# A nanobody against a Paenibacillus flagellar protein

We start from a 126-residue nanobody whose three binding loops, CDR1 to CDR3, sit against a patch of helices and loops on a flagellar protein from Paenibacillus. All structures and binding effects here are computed, and none is measured.

Target sequence: MTLCNCERCGQLFITKFEKRCKACSQLQLNESHKVKDFVRNHPHATLIEVYHQTGVSLKTIKELMRA

Starting design: AVQLQASGGGFVQPGGSLRLSCAASGFTFSSYNMGWFRQAPGKEREFVSAINLVLGLTYYADSVKGRFTISRDNSKNTVYLQMNSLRAEDTATYYCARRKPDSTDLWPREPDYDVWGQGTQVTVSS

Folding the sequences together gives this model.
Amino acid sequence: MTLCNCERCGQLFITKFEKRCKACSQLQLNESHKVKDFVRNHPHATLIEVYHQTGVSLKTIKELMRA
Amino acid sequence: AVQLQASGGGFVQPGGSLRLSCAASGFTFSSYNMGWFRQAPGKEREFVSAINLVLGLTYYADSVKGRFTISRDNSKNTVYLQMNSLRAEDTATYYCARRKPDSTDLWPREPDYDVWGQGTQVTVSS
Repeated sequence: MTLCNCERCGQLFITKFEKRCKACSQLQLNESHKVKDFVRNHPHATLIEVYHQTGVSLKTIKELMRA
Repeated sequence: AVQLQASGGGFVQPGGSLRLSCAASGFTFSSYNMGWFRQAPGKEREFVSAINLVLGLTYYADSVKGRFTISRDNSKNTVYLQMNSLRAEDTATYYCARRKPDSTDLWPREPDYDVWGQGTQVTVSS
């Protein structure tokens, strides 16, 4: 367990494995649902289309889609 | 070494079912996209199904949609392909593959896959 900076908001938090604090992890869960729902209905979408339609950042979309 | 081992193929009558397994080793399984492709004799390898292991999103070729189901078990580093209502045209060698994480298109495309299993034979015949 070490003090780490949240990769999204920069706040310090204590963790062993996590890259994001609890608040930013919750935001990413909500963003995950938006991205998943959009892509399920538009399976040929590009990363840019997902960004425009969901408002989720390209960085987050790339992490979620592993693209 | 990064390895994929496909298994579960066999001989089955039309309308039957099979479940394929693809066991992975040598990489962080839950962080990749995985797919199934198939190749019939004399034909090019074609996409069958894929799964994004981060989100659990699934993709299917139109020819198998509604009959095949892709799934995973992260604790066993394994992807499955449940094949129901099998037809003669499903006869092929089935390959599992791991996708490279660098495409701007989300749809599964064969050139995006960098690790391939040896394949398992599925034969659907009367």

Residues are numbered sequentially along each chain, without an antibody numbering scheme. In the binder's CDR1, the backbone of S31 hydrogen-bonds to target R66, and N33 bonds to the backbone of target M65. In CDR2, N52 bonds to the backbone of target L64 and M65, while V54, L55, L57 and Y59 together cover target S32, K36, V39, R40, P43, L64 and M65.

In CDR3, P101 rests on target R66, and W107 lies against target P43 and H44. Binder T104 and L106 form backbone-to-backbone hydrogen bonds with target L47 and A45, respectively. Each design is built from and compared with the reference, meaning the best design so far.

## 1. L55Y

Binder L55 lies against target S32, K36 and L64, and its backbone hydrogen-bonds to K36. With tyrosine here, binding is expected to decrease relative to the reference.

The variant has no reliably predicted pose, so its contacts are unknown. A plausible inference is that the long, rigid ring fits this helical surface less well than leucine. L55 stays.

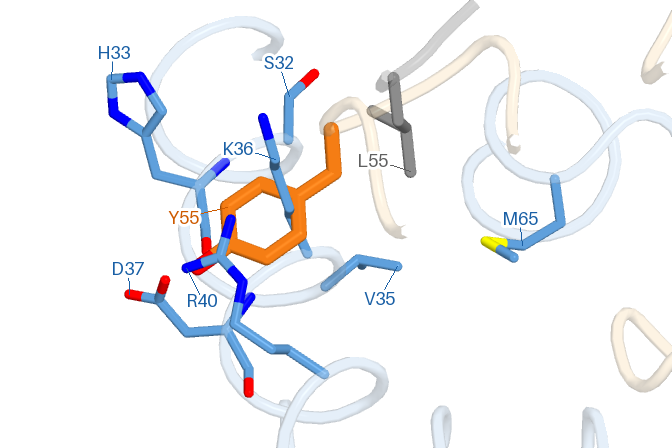
L55Y overlaid on the reference pose near target S32, K36 and R40, with the old side chain gray, the new one orange and target residues blue. The close-ups each come from a single predicted structure, whose polar contacts are dashed; the text goes by what most predictions agree on, which may be fewer bonds.

## 2. N52Q+G56Y+T104L

Binder N52 bonds to the backbone of target L64 and M65, G56 has no consistent partner, and T104 pairs its backbone with target L47. Predicted binding after these replacements is reduced.

No dependable pose emerges. Glutamine's extra carbon could misplace the amide, or tyrosine could restrict a turn that relies on glycine's flexibility, but the effects cannot be separated. The starting design remains the reference.

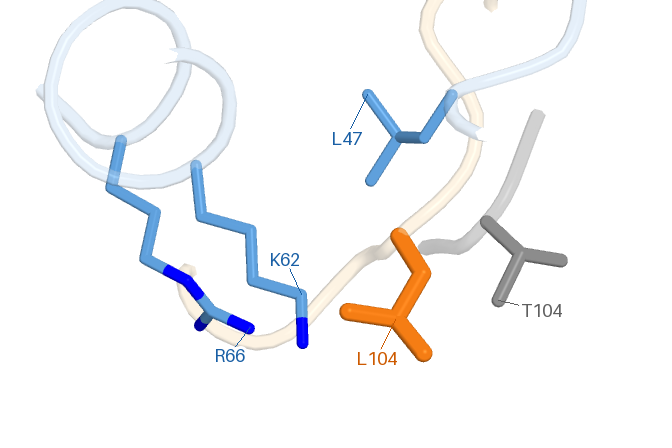
T104L with target L47, K62 and R66.

## 3. L106V

Binder L106 nestles among target V39, A45, L47 and M65 and shares a backbone hydrogen bond with A45. The prediction for valine is improved binding.

V106 keeps that bond and its contacts with V39, A45 and M65, trading L47 for P43. Binder W107 gains a backbone-to-backbone bond with target P43, although L55 loses contact with target S32 and Y59 with P43. The shorter side chain probably lets CDR3 settle closer to the target loop. V106 is carried forward.

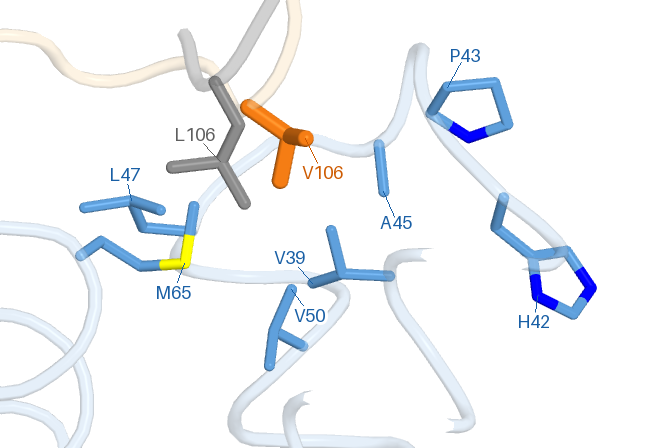
L106V among target V39, P43, A45, L47 and M65.

## 4. L55N+P101Y+S103W

Binder L55 now contacts target K36 and L64. P101 only grazes target R66 and A67, as S103 does L47 and A67. Relative to the reference, the modelled combination seems to strongly disfavor complex formation.

The binder cannot be placed with confidence. Asparagine may give up useful nonpolar packing, and two new aromatic rings may reshape CDR3. None of the replacements is kept.

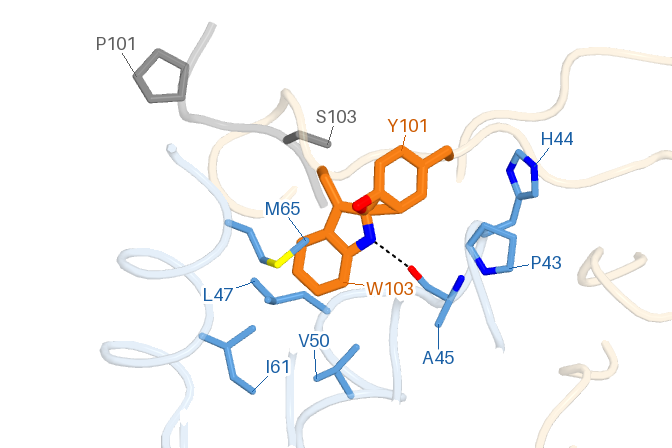
S103W and P101Y with target residues including P43, L47 and M65.

## 5. S31Y+N33S+W107T

Binder S31 and N33 hydrogen-bond to target R66 and M65, respectively, while W107 covers target P43 and H44. These replacements are predicted to weaken binding greatly.

Without a trustworthy pose, we can only reason from chemistry. Serine may be too short to reach the M65 backbone, and threonine offers little of tryptophan's surface. The reference stands.

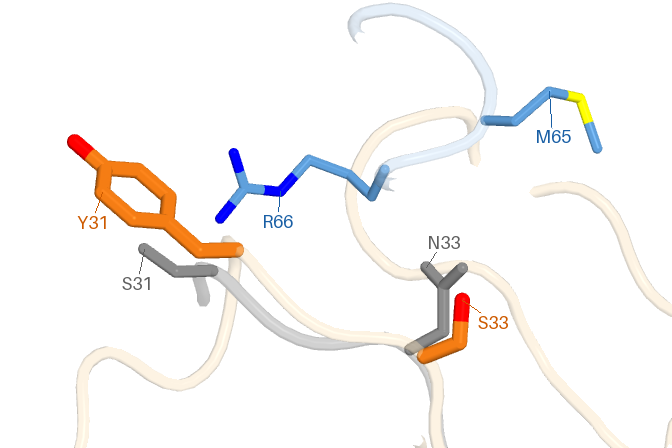
N33S and S31Y overlaid on the reference pose beside target M65 and R66.

## 6. W107E

Binder W107 rests on target P43 and H44 and pairs its backbone with P43. Once glutamate takes its place, binding is expected to fall sharply.

The new contacts are unresolved, but this single replacement isolates the position. Glutamate could in principle make the same backbone bond, so the likely loss is the broad indole ring, a good partner for proline and histidine rings. W107 is retained.

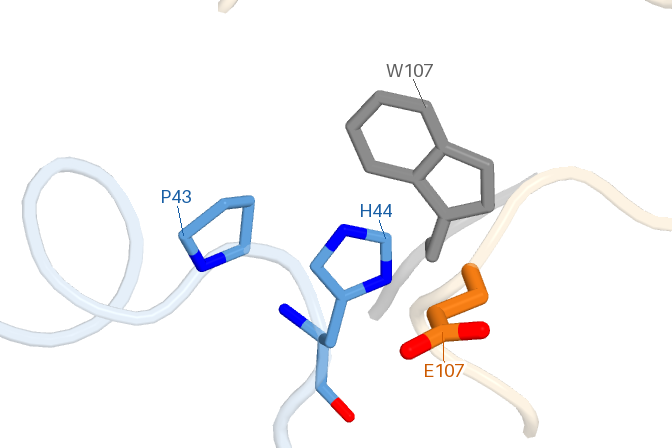
W107E overlaid on the reference pose beside target P43 and H44.

## 7. L53I+L57F+W107L

Binder L53 leans on target R66, L57 on K36 and V39, and W107 on P43 and H44. Computed binding after these replacements is much reduced.

All three positions remain hydrophobic, yet no convincing pose results. Leucine may be a poor substitute for a flat ring at 107, which would agree with design 6, though the altered CDR2 shapes could also contribute. The set is dropped.

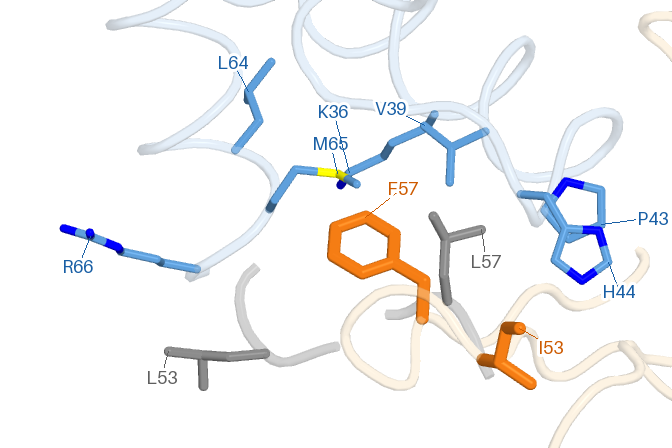
L57F and L53I with target residues including K36, V39 and R66.

## 8. N52T+T104V+W107S

Binder N52 bonds to the backbone of target M65. T104 and W107 pair their backbones with target L47 and P43, and W107 also touches H44. The prediction is greatly weakened binding.

The arrangement of the complex is uncertain. Removing the indole is again a likely cause, possibly compounded by threonine's shorter reach at 52. The reference is unchanged.

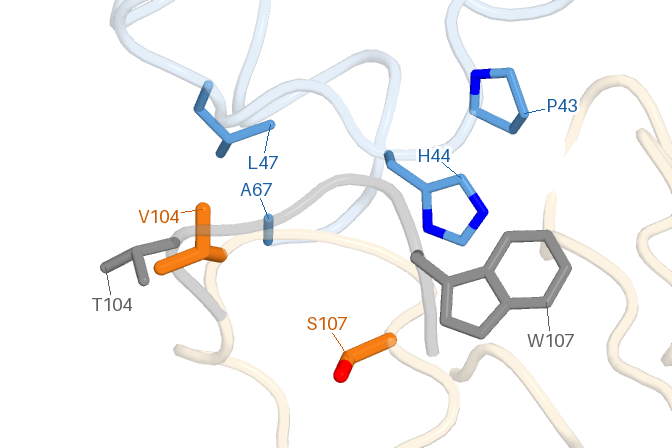
T104V and W107S overlaid on the reference pose with target P43, H44, L47 and A67.

## 9. L53D+T104L+D105L

Binder L53 rests against target R66, T104 bonds to the L47 backbone, and D105 only brushes A45, T46 and L47. Relative to the reference, the modelled combination seems to favor complex formation.

D53 forms a salt bridge with target R66, L104 keeps the backbone bond, and L105 sits against target T46. R66 also gains hydrogen bonds to the backbones of binder S30 and Y32 and contact with N33, while binder L55 loses its packing against target K36. Both charge pairing and the new nonpolar contact may help, but neither is isolated. All three replacements enter the reference.

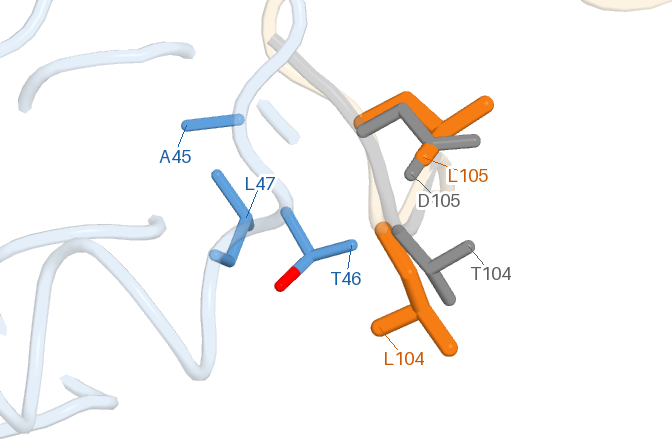
D105L and T104L along target A45, T46 and L47.

## 10. S103Y

Binder S103 makes only glancing contact with target L47 and A67. Tyrosine here is predicted to weaken binding greatly.

There is no reliable pose to explain the loss. With its present neighbours, the loop may be unable to accommodate the ring. The reference keeps S103.

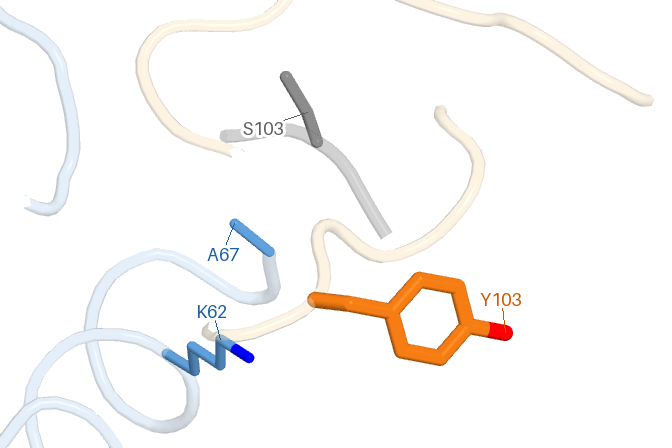
S103Y overlaid on the reference pose near target K62 and A67.

## 11. S30R+S31V+L55I

The backbones of binder S30 and S31 bond to target R66. L55 touches target S32 and L64 and bonds through its backbone to K36. With these replacements, binding is expected to drop steeply.

The new contacts cannot be assigned. Arginine may repel target R66, while valine and isoleucine, both branched next to the backbone, may disturb the loops' fit. None is carried forward.

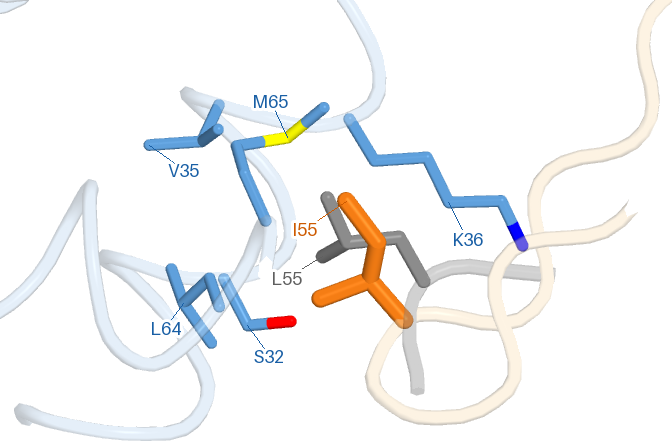
L55I with target S32, V35, K36, L64 and M65.

## 12. D53A+S103Y+L104T

Binder D53 holds the salt bridge to target R66, S103 skims L47 and A67, and L104 pairs with the L47 backbone. Predicted binding after these replacements is improved.

Y103 hydrogen-bonds to the backbone of target M65 and lies against M65 and A67, while T104 preserves the L47 bond. A53 scarcely reaches R66, which also loses the contacts it gained with binder S30, Y32 and N33.

Compare design 10, where the same tyrosine alone brings a large predicted loss. Its effect evidently depends on position 53, position 104 or both, perhaps because smaller residues there let the ring settle. This design becomes the reference.

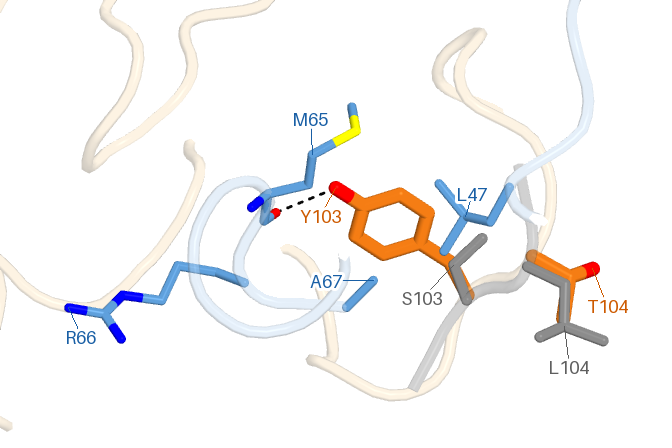
S103Y and L104T with target L47, M65, R66 and A67.

## 13. N33E+V54I+Y103P

Binder N33 and Y103 both bond to the backbone of target M65. Y103 also covers M65 and A67, and V54 touches L64 and R66. The prediction is much weaker binding.

No clear pose is obtained. Charged glutamate cannot donate a hydrogen bond as asparagine can, and proline lacks tyrosine's aromatic ring and hydroxyl, so both links to M65 may be lost. The reference holds.

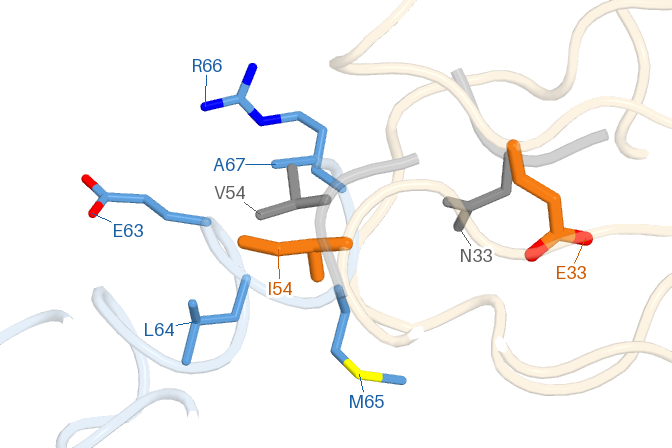
V54I and N33E beside target E63 through A67.

## 14. L57A+D102E+T104R

Binder L57 spans target K36, V39 and R40, D102 lightly touches A67, and T104 pairs with the L47 backbone. Relative to the reference, the modelled variant seems to strongly disfavor complex formation.

Its placement is uncertain. Alanine probably leaves V39 and the nonpolar stems of K36 and R40 uncovered, and a bulky arginine could disturb CDR3. These replacements are set aside.

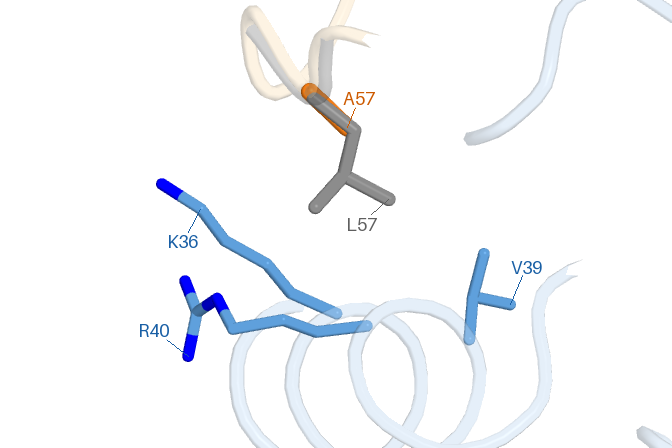
L57A overlaid on the reference pose against target K36, V39 and R40.

## 15. N33M+L55D+D102W

Binder N33 bonds to the target M65 backbone, L55 contacts S32, K36 and L64, and D102 just reaches A67. The combination is predicted to weaken binding greatly.

No firm pose is available. Methionine cannot reproduce the amide's hydrogen bond, and aspartate may be costly to bury beside target L64 even with K36 nearby. The part played by W102 is unknown, and the reference stays.

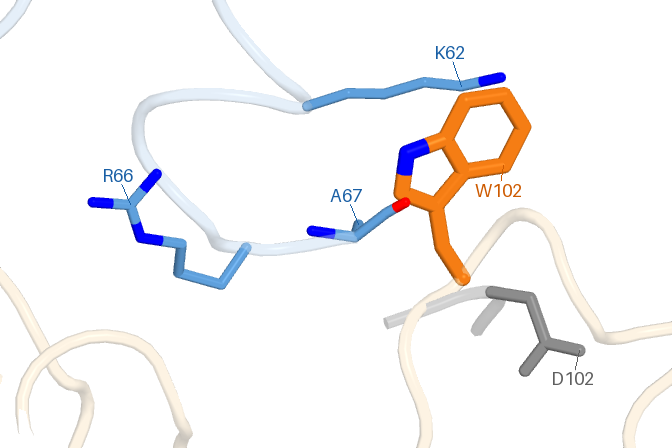
D102W overlaid on the reference pose near target K62, R66 and A67.

## 16. V54L+P101W+D102M

Binder V54 sits against target L64 and R66. P101 has marginal contact with R66 and A67, and D102 with A67. Once all three are replaced, binding is expected to decrease sharply.

The binder again lacks a credible pose. Each side chain grows, so crowding is possible, and losing proline may loosen CDR3 despite its slight contact with the target. Nothing is adopted.

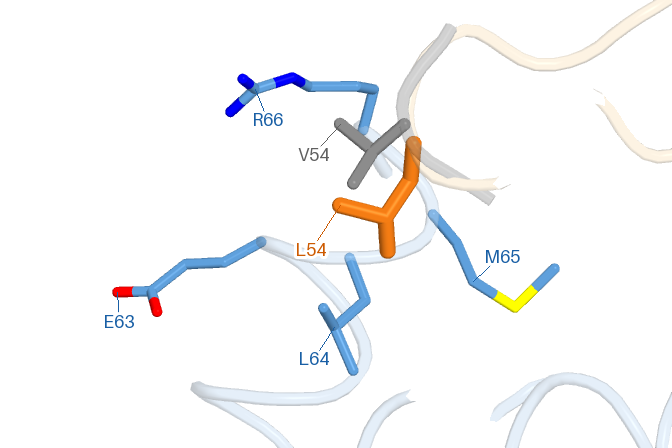
V54L overlaid on the reference pose beside target E63 through R66.

## 17. V54L+P101E+Y103S

Binder V54 contacts target L64 and R66, P101 grazes R66 and A67, and Y103 engages M65 and A67. Computed binding after these replacements is far lower.

The new interface is unresolved. Serine probably forfeits the tyrosine's contacts. This design also shares V54L and the loss of P101 with design 16, so either could contribute. We keep the reference.

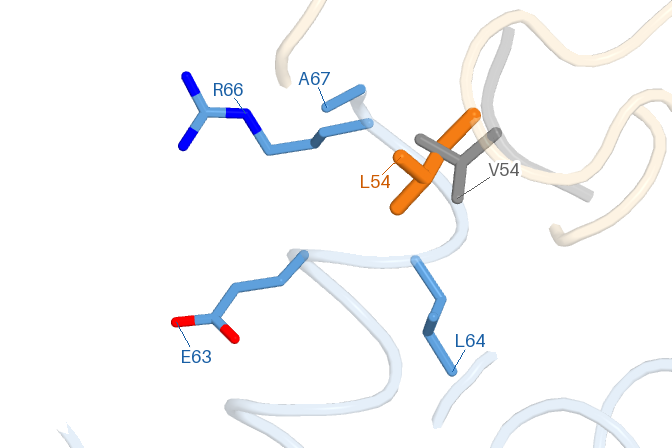
V54L with target E63, L64, R66 and A67.

## 18. V54I+L55D+Y59W

Binder V54 touches target L64 and R66, L55 covers S32, K36 and L64, and Y59 rests on P43. The prediction is a large loss of binding.

No pose can be trusted. A charge at 55 and extra bulk at 54 and 59 may together disrupt CDR2's packing surface. The replacements are not kept.

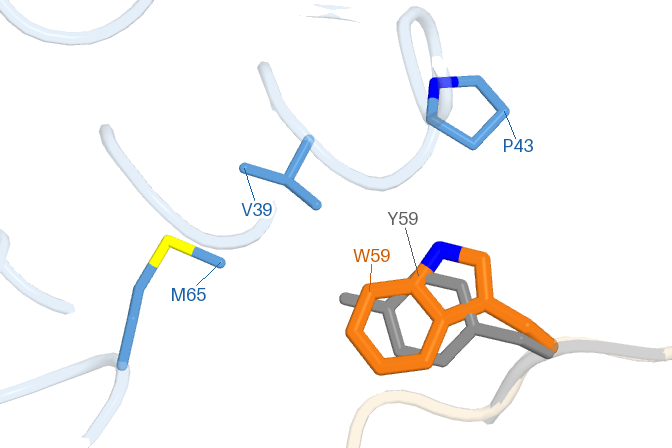
Y59W overlaid on the reference pose near target V39, P43 and M65.

## What this target wants from a binder

Design 12 is the best overall and is predicted to bind far better than the start, with moderate confidence in its modelled interface. Its net replacements are L53A+S103Y+D105L+L106V.

Final design: AVQLQASGGGFVQPGGSLRLSCAASGFTFSSYNMGWFRQAPGKEREFVSAINAVLGLTYYADSVKGRFTISRDNSKNTVYLQMNSLRAEDTATYYCARRKPDYTLVWPREPDYDVWGQGTQVTVSS

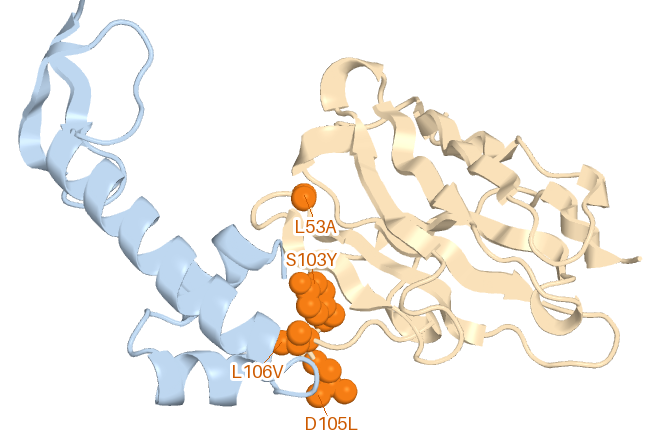
The whole final complex, with the target pale blue, the binder pale orange and side chains that differ from the start as orange spheres.

The predictions favor a CDR3 that pairs its backbone with the target, joining binder T104, V106 and W107 to target L47, A45 and P43. The clearest side-chain preferences are compact valine over leucine at 106 and tryptophan at 107, where every design that removes the ring fares far worse. Binder L105 adds nonpolar contact with target T46, though its contribution is never isolated. Y103 reaches target M65 and A67, but is favored only in the design that also brings A53 and T104.

In CDR2, the predictions favor medium-sized aliphatic residues, V54, L55 and L57, over the target's helical patch around K36, V39 and L64, with binder Y59 against target P43. In CDR1, they favor keeping the N33 amide at the target M65 backbone. The best design does without a salt bridge to target R66.

They argue against stripping the ring from 107, putting polar or aromatic residues at 55, and enlarging 54, 101 or 102, although much of that evidence comes from combined replacements.